Fitting a nanobody to a hydrophobic patch on an iron-sulfur protein

An exposed hydrophobic patch poses a particular chemical problem. A binder must cover its nonpolar side chains closely, yet also satisfy the backbone carbonyls and amides that lose their water in the process. Here the patch belongs to a 4Fe-4S dicluster domain-containing protein from Thermoproteota, and the binder is a nanobody (VHH). Nothing below is measured experimentally: structures and binding effects alike are computational predictions.

Target sequence: MSPTAKVRGVVHLISDLCKGCGICVWICPRNVLEMSDKVNRFGWRIPRVKNGCVGCKLCETYCPDLAIWVEVVRNGT

Starting nanobody: QVQLQESGGGLVQAGGSLRLSCAASGRTSDDDTYGWFRQAPGKEREFVAAIHSSGGRTNYADSVKGRFTISRDNAKNTVYLQMNSLKPEDTAVYYCAALDYSRYSHPKIYWGQGTQVTVSS

Predicted starting complex, target first:
């Protein structure tokens, strides 16, 4: 079976900018994000990142606090 | 196009309950994802709750977890927000939102006009 190159994303959270609004959780089509019980130093709950990001950047585009962004990565598998 | 109409807002005493409705019309799909947001005067719009198409998964803001429940009736194209144990801090205009994934790389967000919820102490 030949290796297949894939495009994926790596979600980066800048936790201290996040105000826990949850737009990223709502907008992610792959359910890569969920609200966790961790808090940043300002007391806001922050999301947890799961596997499966496809690099669509919707969470980055719609985050009102610029707290989340997506690195697009190309891999062989 | 999706059109969203909220209803069920009003004045309620602290500790009380309200049920908001969001009727979706136009080009709707069972694959649409819906959410509730709210905005108090002088504050930023904040996420309240979401219900996703796949599996009916729900997510809630910290401030409403355990008190609010989002649900969906696909036959009626209607999304509900059951709000229990209301606090004065819940006072806001509540907006329904729909996310249409039918467009490939640029999903469309549709917003309702909002319904006022006022919680008196």
């Amino acid at each position: 079976m030949s290796p297949t190159a894939k495009v994926r994303g790596v979600v980066h959270l800048i936790s201290d900018l996040c105000k826990g609004c949850g737009i990223c959780v709502w907008i992610c089509p792959r359910n890569v994000l969920e609200m966790s019980d961790k808090v940043n130093r300002f007391g806001w709950r922050i999301p947890r990142v799961k596997n499966g990001c496809v690099g669509c950047k919707l969470c980055e585009t719609y985050c009102p606090d610029l707290a989340i962004w997506v690195e697009v990565v190309r891999n062989g598998t | 196009q999706v059109q969203l109409q909220e209803s069920g807002g009003g004045l309620v005493q602290a500790g009380g309950s309200l049920r908001l409705s969001c009727a979706a019309s136009g080009r709707t799909s069972d694959d649409d994802t819906y959410g509730w947001f709210r905005q108090a005067p002088g504050k930023e719009r904040e996420f309240v709750a979401a219900i996703h198409s796949s599996g009916g998964r729900t997510n809630y803001a910290d401030s409403v977890k355990g008190r609010f429940t989002i649900s969906r009736d696909n036959a009626k194209n209607t999304v509900y927000l059951q709000m229990n144990s209301l606090k004065p801090e819940d006072t806001a205009v509540y907006y329904c939102a729909a996310l249409d994934y039918s467009r490939y790389s640029h999903p469309k967000i549709y917003w309702g006009q909002g319904t006022q919820v006022t919680v008196s102490s």

Residues are numbered sequentially along each chain, without an antibody numbering scheme. In the starting model, the target's helical Trp26 lies among binder Thr33, Phe37, Phe47, Ala50, Ala97, Leu99 and Ile109, and the binder's CDR3 loop reaches target Ile27, Pro29, Leu58 and Tyr62. All mutations are in the binder. Each variant is made from, and compared with, the best design so far, called the working design.

The first variant is p.Arg57Thr + p.Ala97Trp. Arg57, in CDR2, rests against target Asn31, and Ala97, in CDR3, against target Trp26. In the prediction it behaves as a compromised binder. No reliable pose emerges, so new contacts cannot be read. An indole may be too large for a space filled by a methyl group, although the two mutations cannot be judged separately.

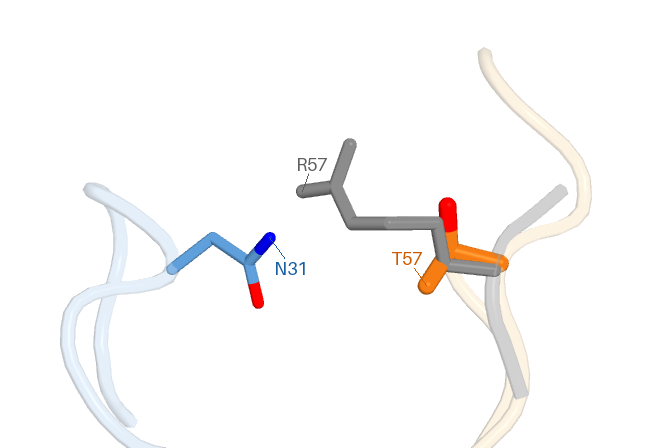
The p.Arg57Thr mutation is overlaid on the earlier pose near target Asn31, with the old side chain gray, the new one orange and target residues blue. Dashes in these pictures mark polar contacts in a single prediction; the description keeps to bonds found in a majority of the models.

In p.Gly35Asp + p.Tyr101Phe, the CDR1 glycine being replaced just grazes target Trp26, while the CDR3 tyrosine hydrogen-bonds to the backbone of target Ile27 and lies on Pro29. The modelled interaction is weakened, and the placement is uncertain. Phenylalanine lacks the hydroxyl, and aspartate may bury a charge beside the indole; either could be costly.

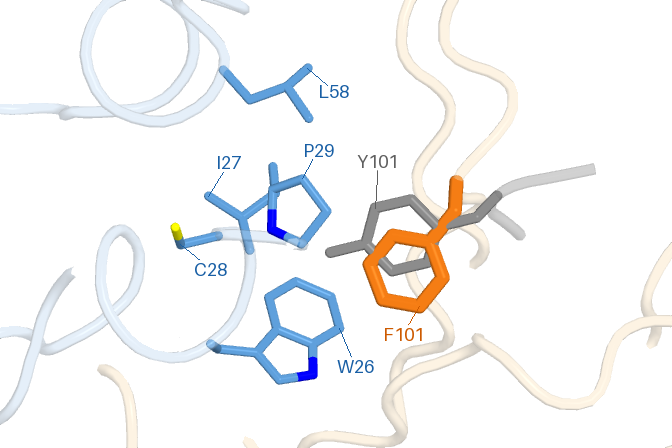
The p.Tyr101Phe mutation is laid onto the earlier pose with target Trp26, Ile27, Cys28, Pro29 and Leu58.

The variant p.Gly35Phe + p.Asn59Val changes the same glycine and a CDR2 asparagine that brushes target Val25. This binder is predicted to bind less readily and has no dependable pose. Added hydrophobicity helps only where there is room, and position 35 may have little.

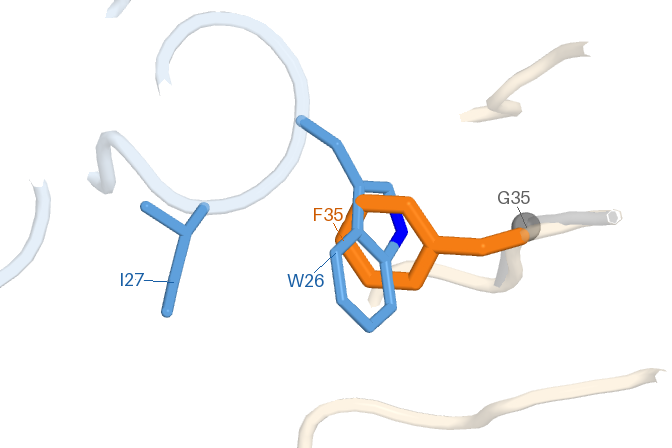
The p.Gly35Phe mutation is superposed on the earlier pose beside target Trp26 and Ile27.

Next, p.Tyr34Val + p.Gly35Thr alters adjacent CDR1 residues, of which Tyr34 makes a backbone hydrogen bond to target Trp26. In the working design, this pair seems unfavorable to predicted binding. The geometry is unresolved, but two β-branched residues could disturb the main chain that supplies this bond.

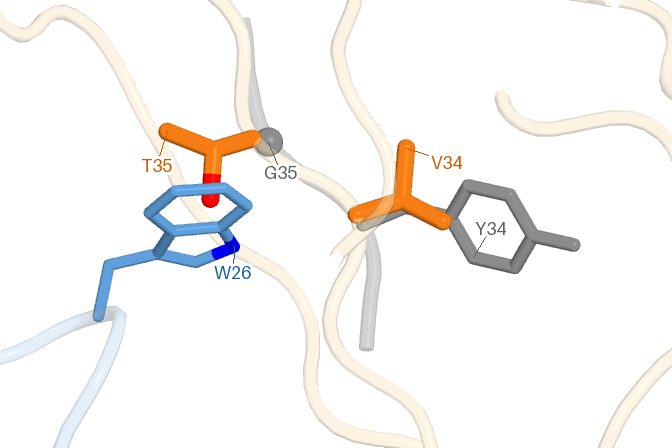
The mutations p.Tyr34Val + p.Gly35Thr are overlaid on the earlier pose near target Trp26.

The pair p.Asn59Arg + p.Ile109Leu replaces the asparagine near target Val25 and a CDR3 isoleucine that touches target Trp26 and Tyr62. Should the binder carry both, its affinity is expected to fall. With no trustworthy pose the cause stays open: arginine is much longer than asparagine, and leucine branches differently from isoleucine.

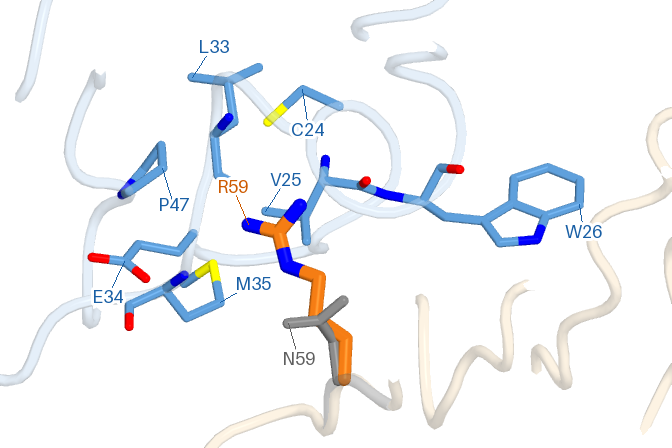
The p.Asn59Arg mutation is laid onto the earlier pose among target Val25, Trp26, Leu33, Glu34 and Met35.

In p.Ala97Phe + p.Ile109Val, both original residues lie against target Trp26, and Ile109 also meets target Tyr62. The variant behaves computationally as a poorer binder, without a settled position. Like tryptophan before it, phenylalanine may overfill position 97, while valine may leave a gap at 109.

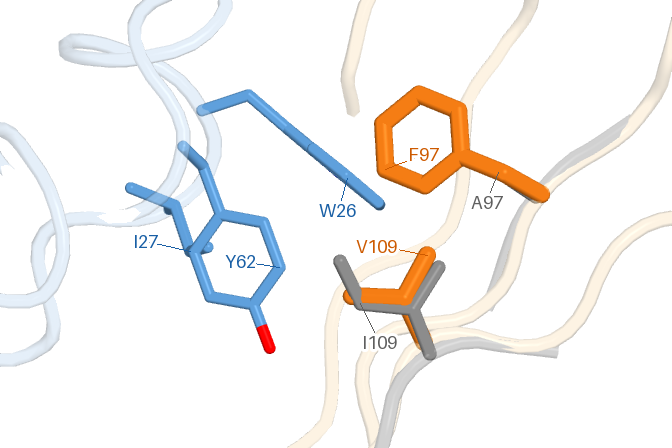
The mutations p.Ala97Phe + p.Ile109Val are superposed on the earlier pose with target Trp26, Ile27 and Tyr62.

The variant p.Tyr34Phe + p.Gly35Arg returns to the CDR1 residues that hydrogen-bond to and graze target Trp26, respectively. The predicted interaction is weakened, and no clear pose results. Since Tyr34 bonds through its backbone, suspicion falls more on arginine. Acidic, aromatic, small polar and basic replacements of Gly35 all accompany losses, which suggests a lack of space, though none is tested alone.

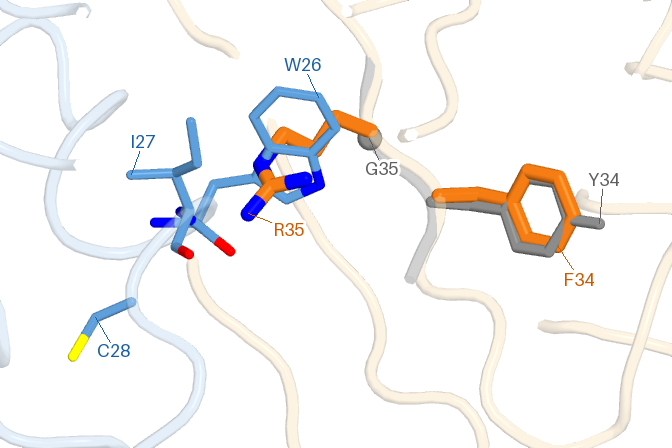
The mutations p.Tyr34Phe + p.Gly35Arg are overlaid on the earlier pose near target Trp26, Ile27 and Cys28.

With p.Tyr34Met + p.Arg57Tyr, the mutations fall on the residue whose backbone bonds to target Trp26 and the one resting on target Asn31. The binder is computed to engage the target less readily and cannot be placed with confidence. The Tyr34 ring might support the nanobody's own fold, but the contacts offer no explanation.

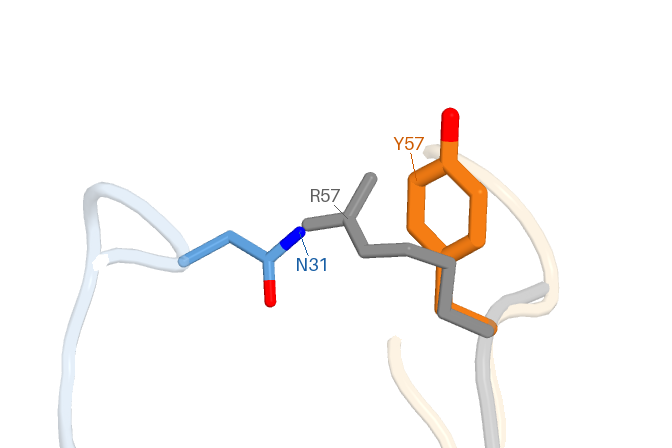
The p.Arg57Tyr mutation is laid onto the earlier pose beside target Asn31.

The pair p.Thr33Ser + p.Ile109Phe changes two neighbors of target Trp26, one in CDR1 and the other, which also touches target Tyr62, in CDR3. It appears unfavorable to modelled binding, and the pose is unreliable. Leucine, valine and phenylalanine at 109 all now occur in poorer variants, hinting that isoleucine's shape suits this spot.

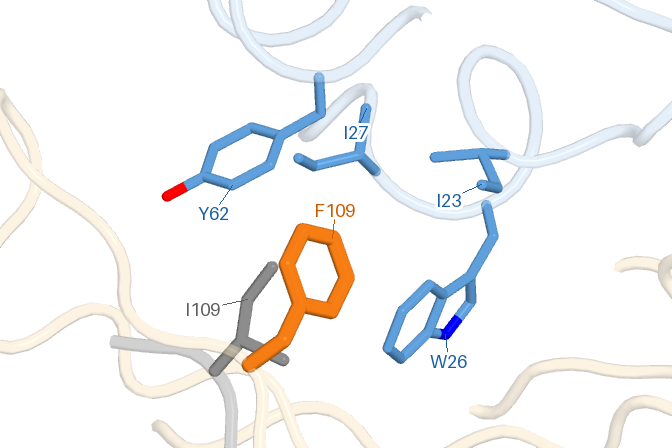
The p.Ile109Phe mutation is shown with target Ile23, Trp26, Ile27 and Tyr62.

In p.Arg57His + p.Ala98Met, the arginine on target Asn31 is changed together with a CDR3 alanine that only skims target Trp26. With these mutations, affinity is expected to fall. No convincing pose is available to show which is responsible.

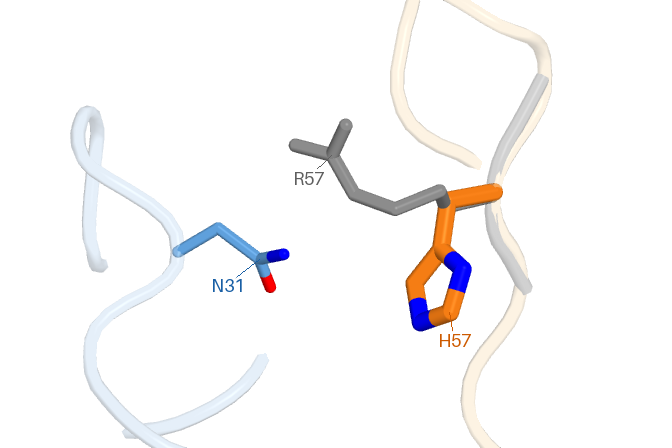
The p.Arg57His mutation is superposed on the earlier pose near target Asn31.

The variant p.His52Tyr + p.Arg103Ser replaces a CDR2 histidine at the fringe of target Trp26 and a CDR3 arginine with no lasting target contact. It behaves in the prediction as an improved binder and becomes the working design. Tyr52 lies against target Trp26 and hydrogen-bonds to its backbone, whereas Ser103 remains out of contact. Tyrosine's longer reach, combining a ring with a hydroxyl, is the likelier cause, though it is not isolated.

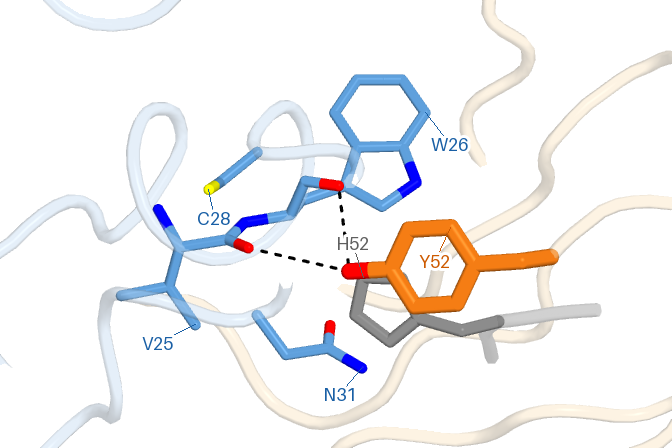
The p.His52Tyr mutation is shown with target Val25, Trp26, Cys28 and Asn31.

In p.Thr33Asn + p.Ser54Arg, the threonine touches target Trp26 and the CDR2 serine has no steady partner. The predicted interaction is preserved at about the same level, and the working design is unchanged. Asn33 only grazes the tryptophan and Arg54 finds no partner, so close packing at 33 seems dispensable.

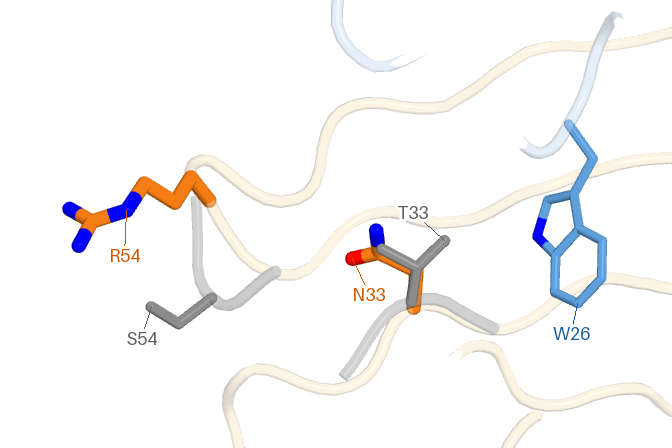
The mutations p.Thr33Asn + p.Ser54Arg are shown near target Trp26.

The pair p.Thr33Ile + p.Tyr101Leu changes that threonine and Tyr101, which in the present working design merely brushes target Leu58. The binder is predicted to bind less readily and lacks a credible pose. So light a contact does not explain the loss; isoleucine may crowd position 33, or Tyr101 may help to shape CDR3.

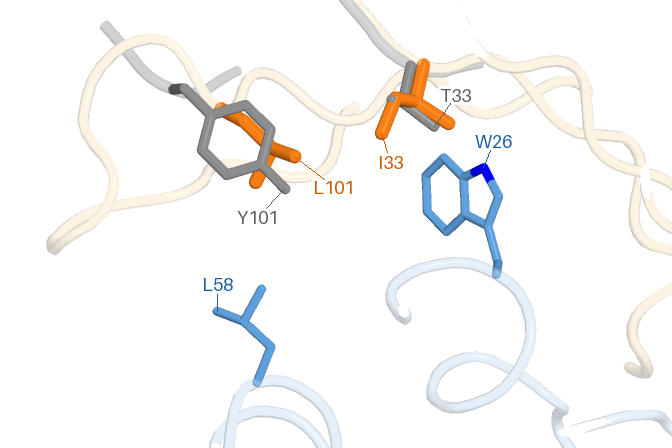
The mutations p.Thr33Ile + p.Tyr101Leu are shown with target Trp26 and Leu58.

Next comes p.Arg57Ser + p.Pro107Leu. Arg57 now hydrogen-bonds to target Asn31, while Pro107, in CDR3, lies on target Leu58 and Tyr62 and makes a backbone hydrogen bond to the latter. The pair seems favorable to predicted binding, and both mutations are carried forward. Leu107 keeps the proline's contacts and adds target Ile27, although binder Ile109 loses touch with target Tyr62 and Ser57 scarcely reaches target Asn31. Better coverage of the hydrophobic patch plausibly accounts for the gain. Arg57 is evidently not essential, so its removal need not explain the earlier losses.

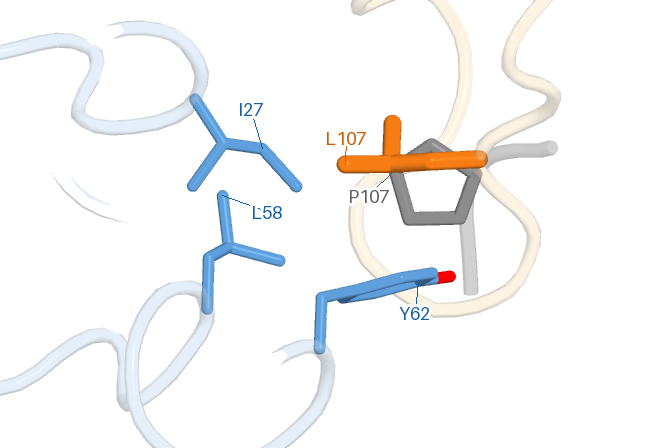
The p.Pro107Leu mutation is shown with target Ile27, Leu58 and Tyr62.

The variant p.Tyr52Met + p.Leu107Glu replaces that leucine and Tyr52, whose hydrogen bond in this model goes to the backbone of target Val25. Should the binder carry both, its predicted affinity will fall sharply. No secure pose remains. Methionine cannot replace the hydroxyl's bond, and glutamate would bring a carboxylate onto a nonpolar surface; both may contribute.

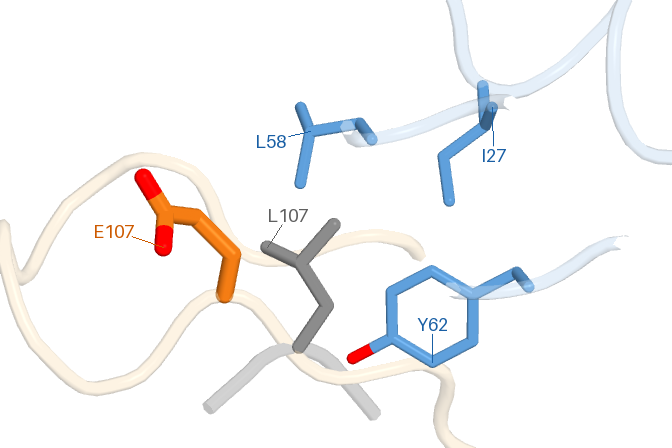
The p.Leu107Glu mutation is shown with target Ile27, Leu58 and Tyr62.

In p.Ser57Thr + p.Asn59Asp, the serine lies at the edge of target Asn31, while Asn59 now hydrogen-bonds to that residue and to the backbone of target Leu33. The variant is modelled as a severely compromised binder with no definite pose. Aspartate matches asparagine in size but cannot donate a side-chain hydrogen bond, a limitation valine shares and arginine could overcome only with a very different reach. Thr57, also present in an earlier poorer variant, may share the blame.

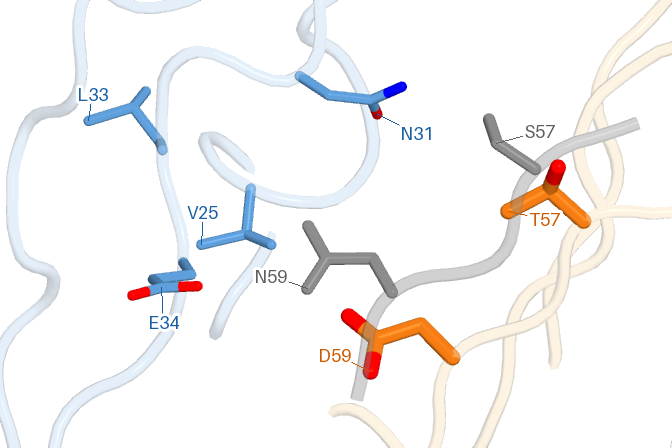
The mutations p.Ser57Thr + p.Asn59Asp are shown with target Val25, Asn31, Leu33 and Glu34.

The pair p.Thr33Asn + p.Leu99His changes the threonine on target Trp26 and a CDR3 leucine covering target Trp26 and Ile27. The computed interaction is strengthened, and this becomes the working design. His99 keeps both contacts, while Asn33 only skims the tryptophan. Elsewhere, binder Tyr52, Tyr101 and Tyr104 gain packing against target Trp26, Leu58 and Cys56, respectively. Because Asn33 earlier belonged to a neutral variant, histidine is the likelier contributor, perhaps by reseating the loops, but that earlier background was different.

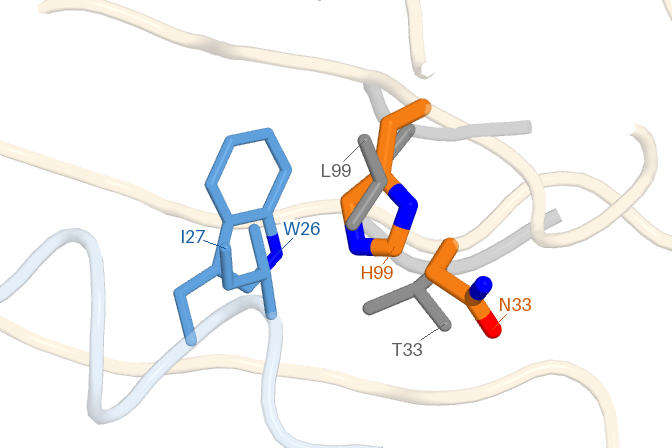
The mutations p.Thr33Asn + p.Leu99His are shown with target Trp26 and Ile27.

In p.Ser102Tyr + p.Tyr104Pro, both in CDR3, the serine has no persistent contact, whereas the tyrosine spans target Pro29, Cys56 and Leu58. The binder is predicted to bind far less readily. Neither new residue holds a contact. Binder Leu107 stops packing against target Leu58 and Tyr62, and binder Tyr52 against target Trp26. In return, binder Lys108 gains a backbone hydrogen bond to target Tyr62, and binder Ile109 meets target Ile27 and Tyr62. Losing the ring and imposing proline's rigidity probably shifts the loop.

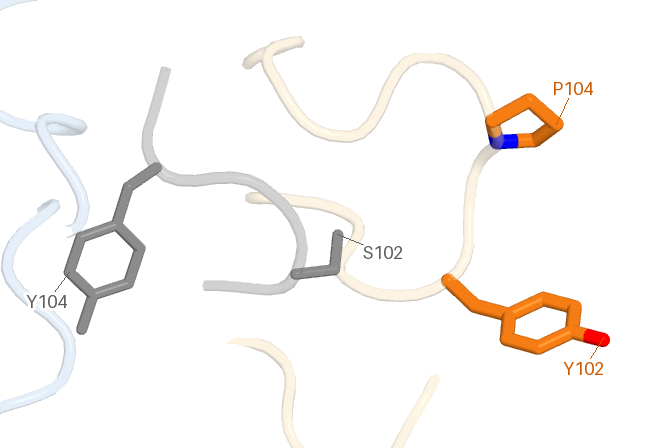
The mutations p.Ser102Tyr + p.Tyr104Pro are shown with the old binder laid onto the new pose and no target residue close enough to draw.

The best design overall therefore carries p.Thr33Asn + p.His52Tyr + p.Arg57Ser + p.Leu99His + p.Arg103Ser + p.Pro107Leu. It is predicted to bind far better than the starting nanobody, although confidence in its interface is only moderate.

Final sequence: QVQLQESGGGLVQAGGSLRLSCAASGRTSDDDNYGWFRQAPGKEREFVAAIYSSGGSTNYADSVKGRFTISRDNAKNTVYLQMNSLKPEDTAVYYCAAHDYSSYSHLKIYWGQGTQVTVSS

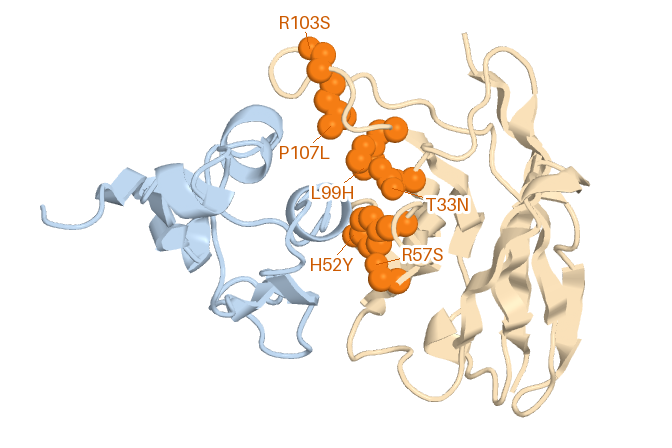
The final complex shows the target in pale blue and the binder in pale orange, with side chains that differ from the start as orange spheres.

For this target, the predictions favor a close enclosure of its Trp26. The binder supplies aromatic Phe37, Phe47 and Tyr52, together with His99 and Ile109, while keeping Gly35, Ala50 and Ala97 small. The adjoining target surface of Ile27, Pro29, Cys56, Leu58 and Tyr62 is best covered by tyrosines at binder positions 101 and 104 and leucine at 107. Exposed target backbone finds hydrogen-bonding partners in binder Tyr52, Asn59 and Tyr101, and in the main chain of binder Tyr34, Phe47 and Asp62. At the rim, binder Glu46 and Asp62 pair with target Arg45 and Arg48, respectively, although binder Arg38 and Lys65 leave like charges nearby, and none of these four is varied.

The predictions disfavor added bulk at binder positions 35 and 97, charge at 107, proline at 104, and replacement of Tyr34, Asn59, Tyr101 or Ile109. Since every variant pairs two mutations, each of these preferences remains an inference.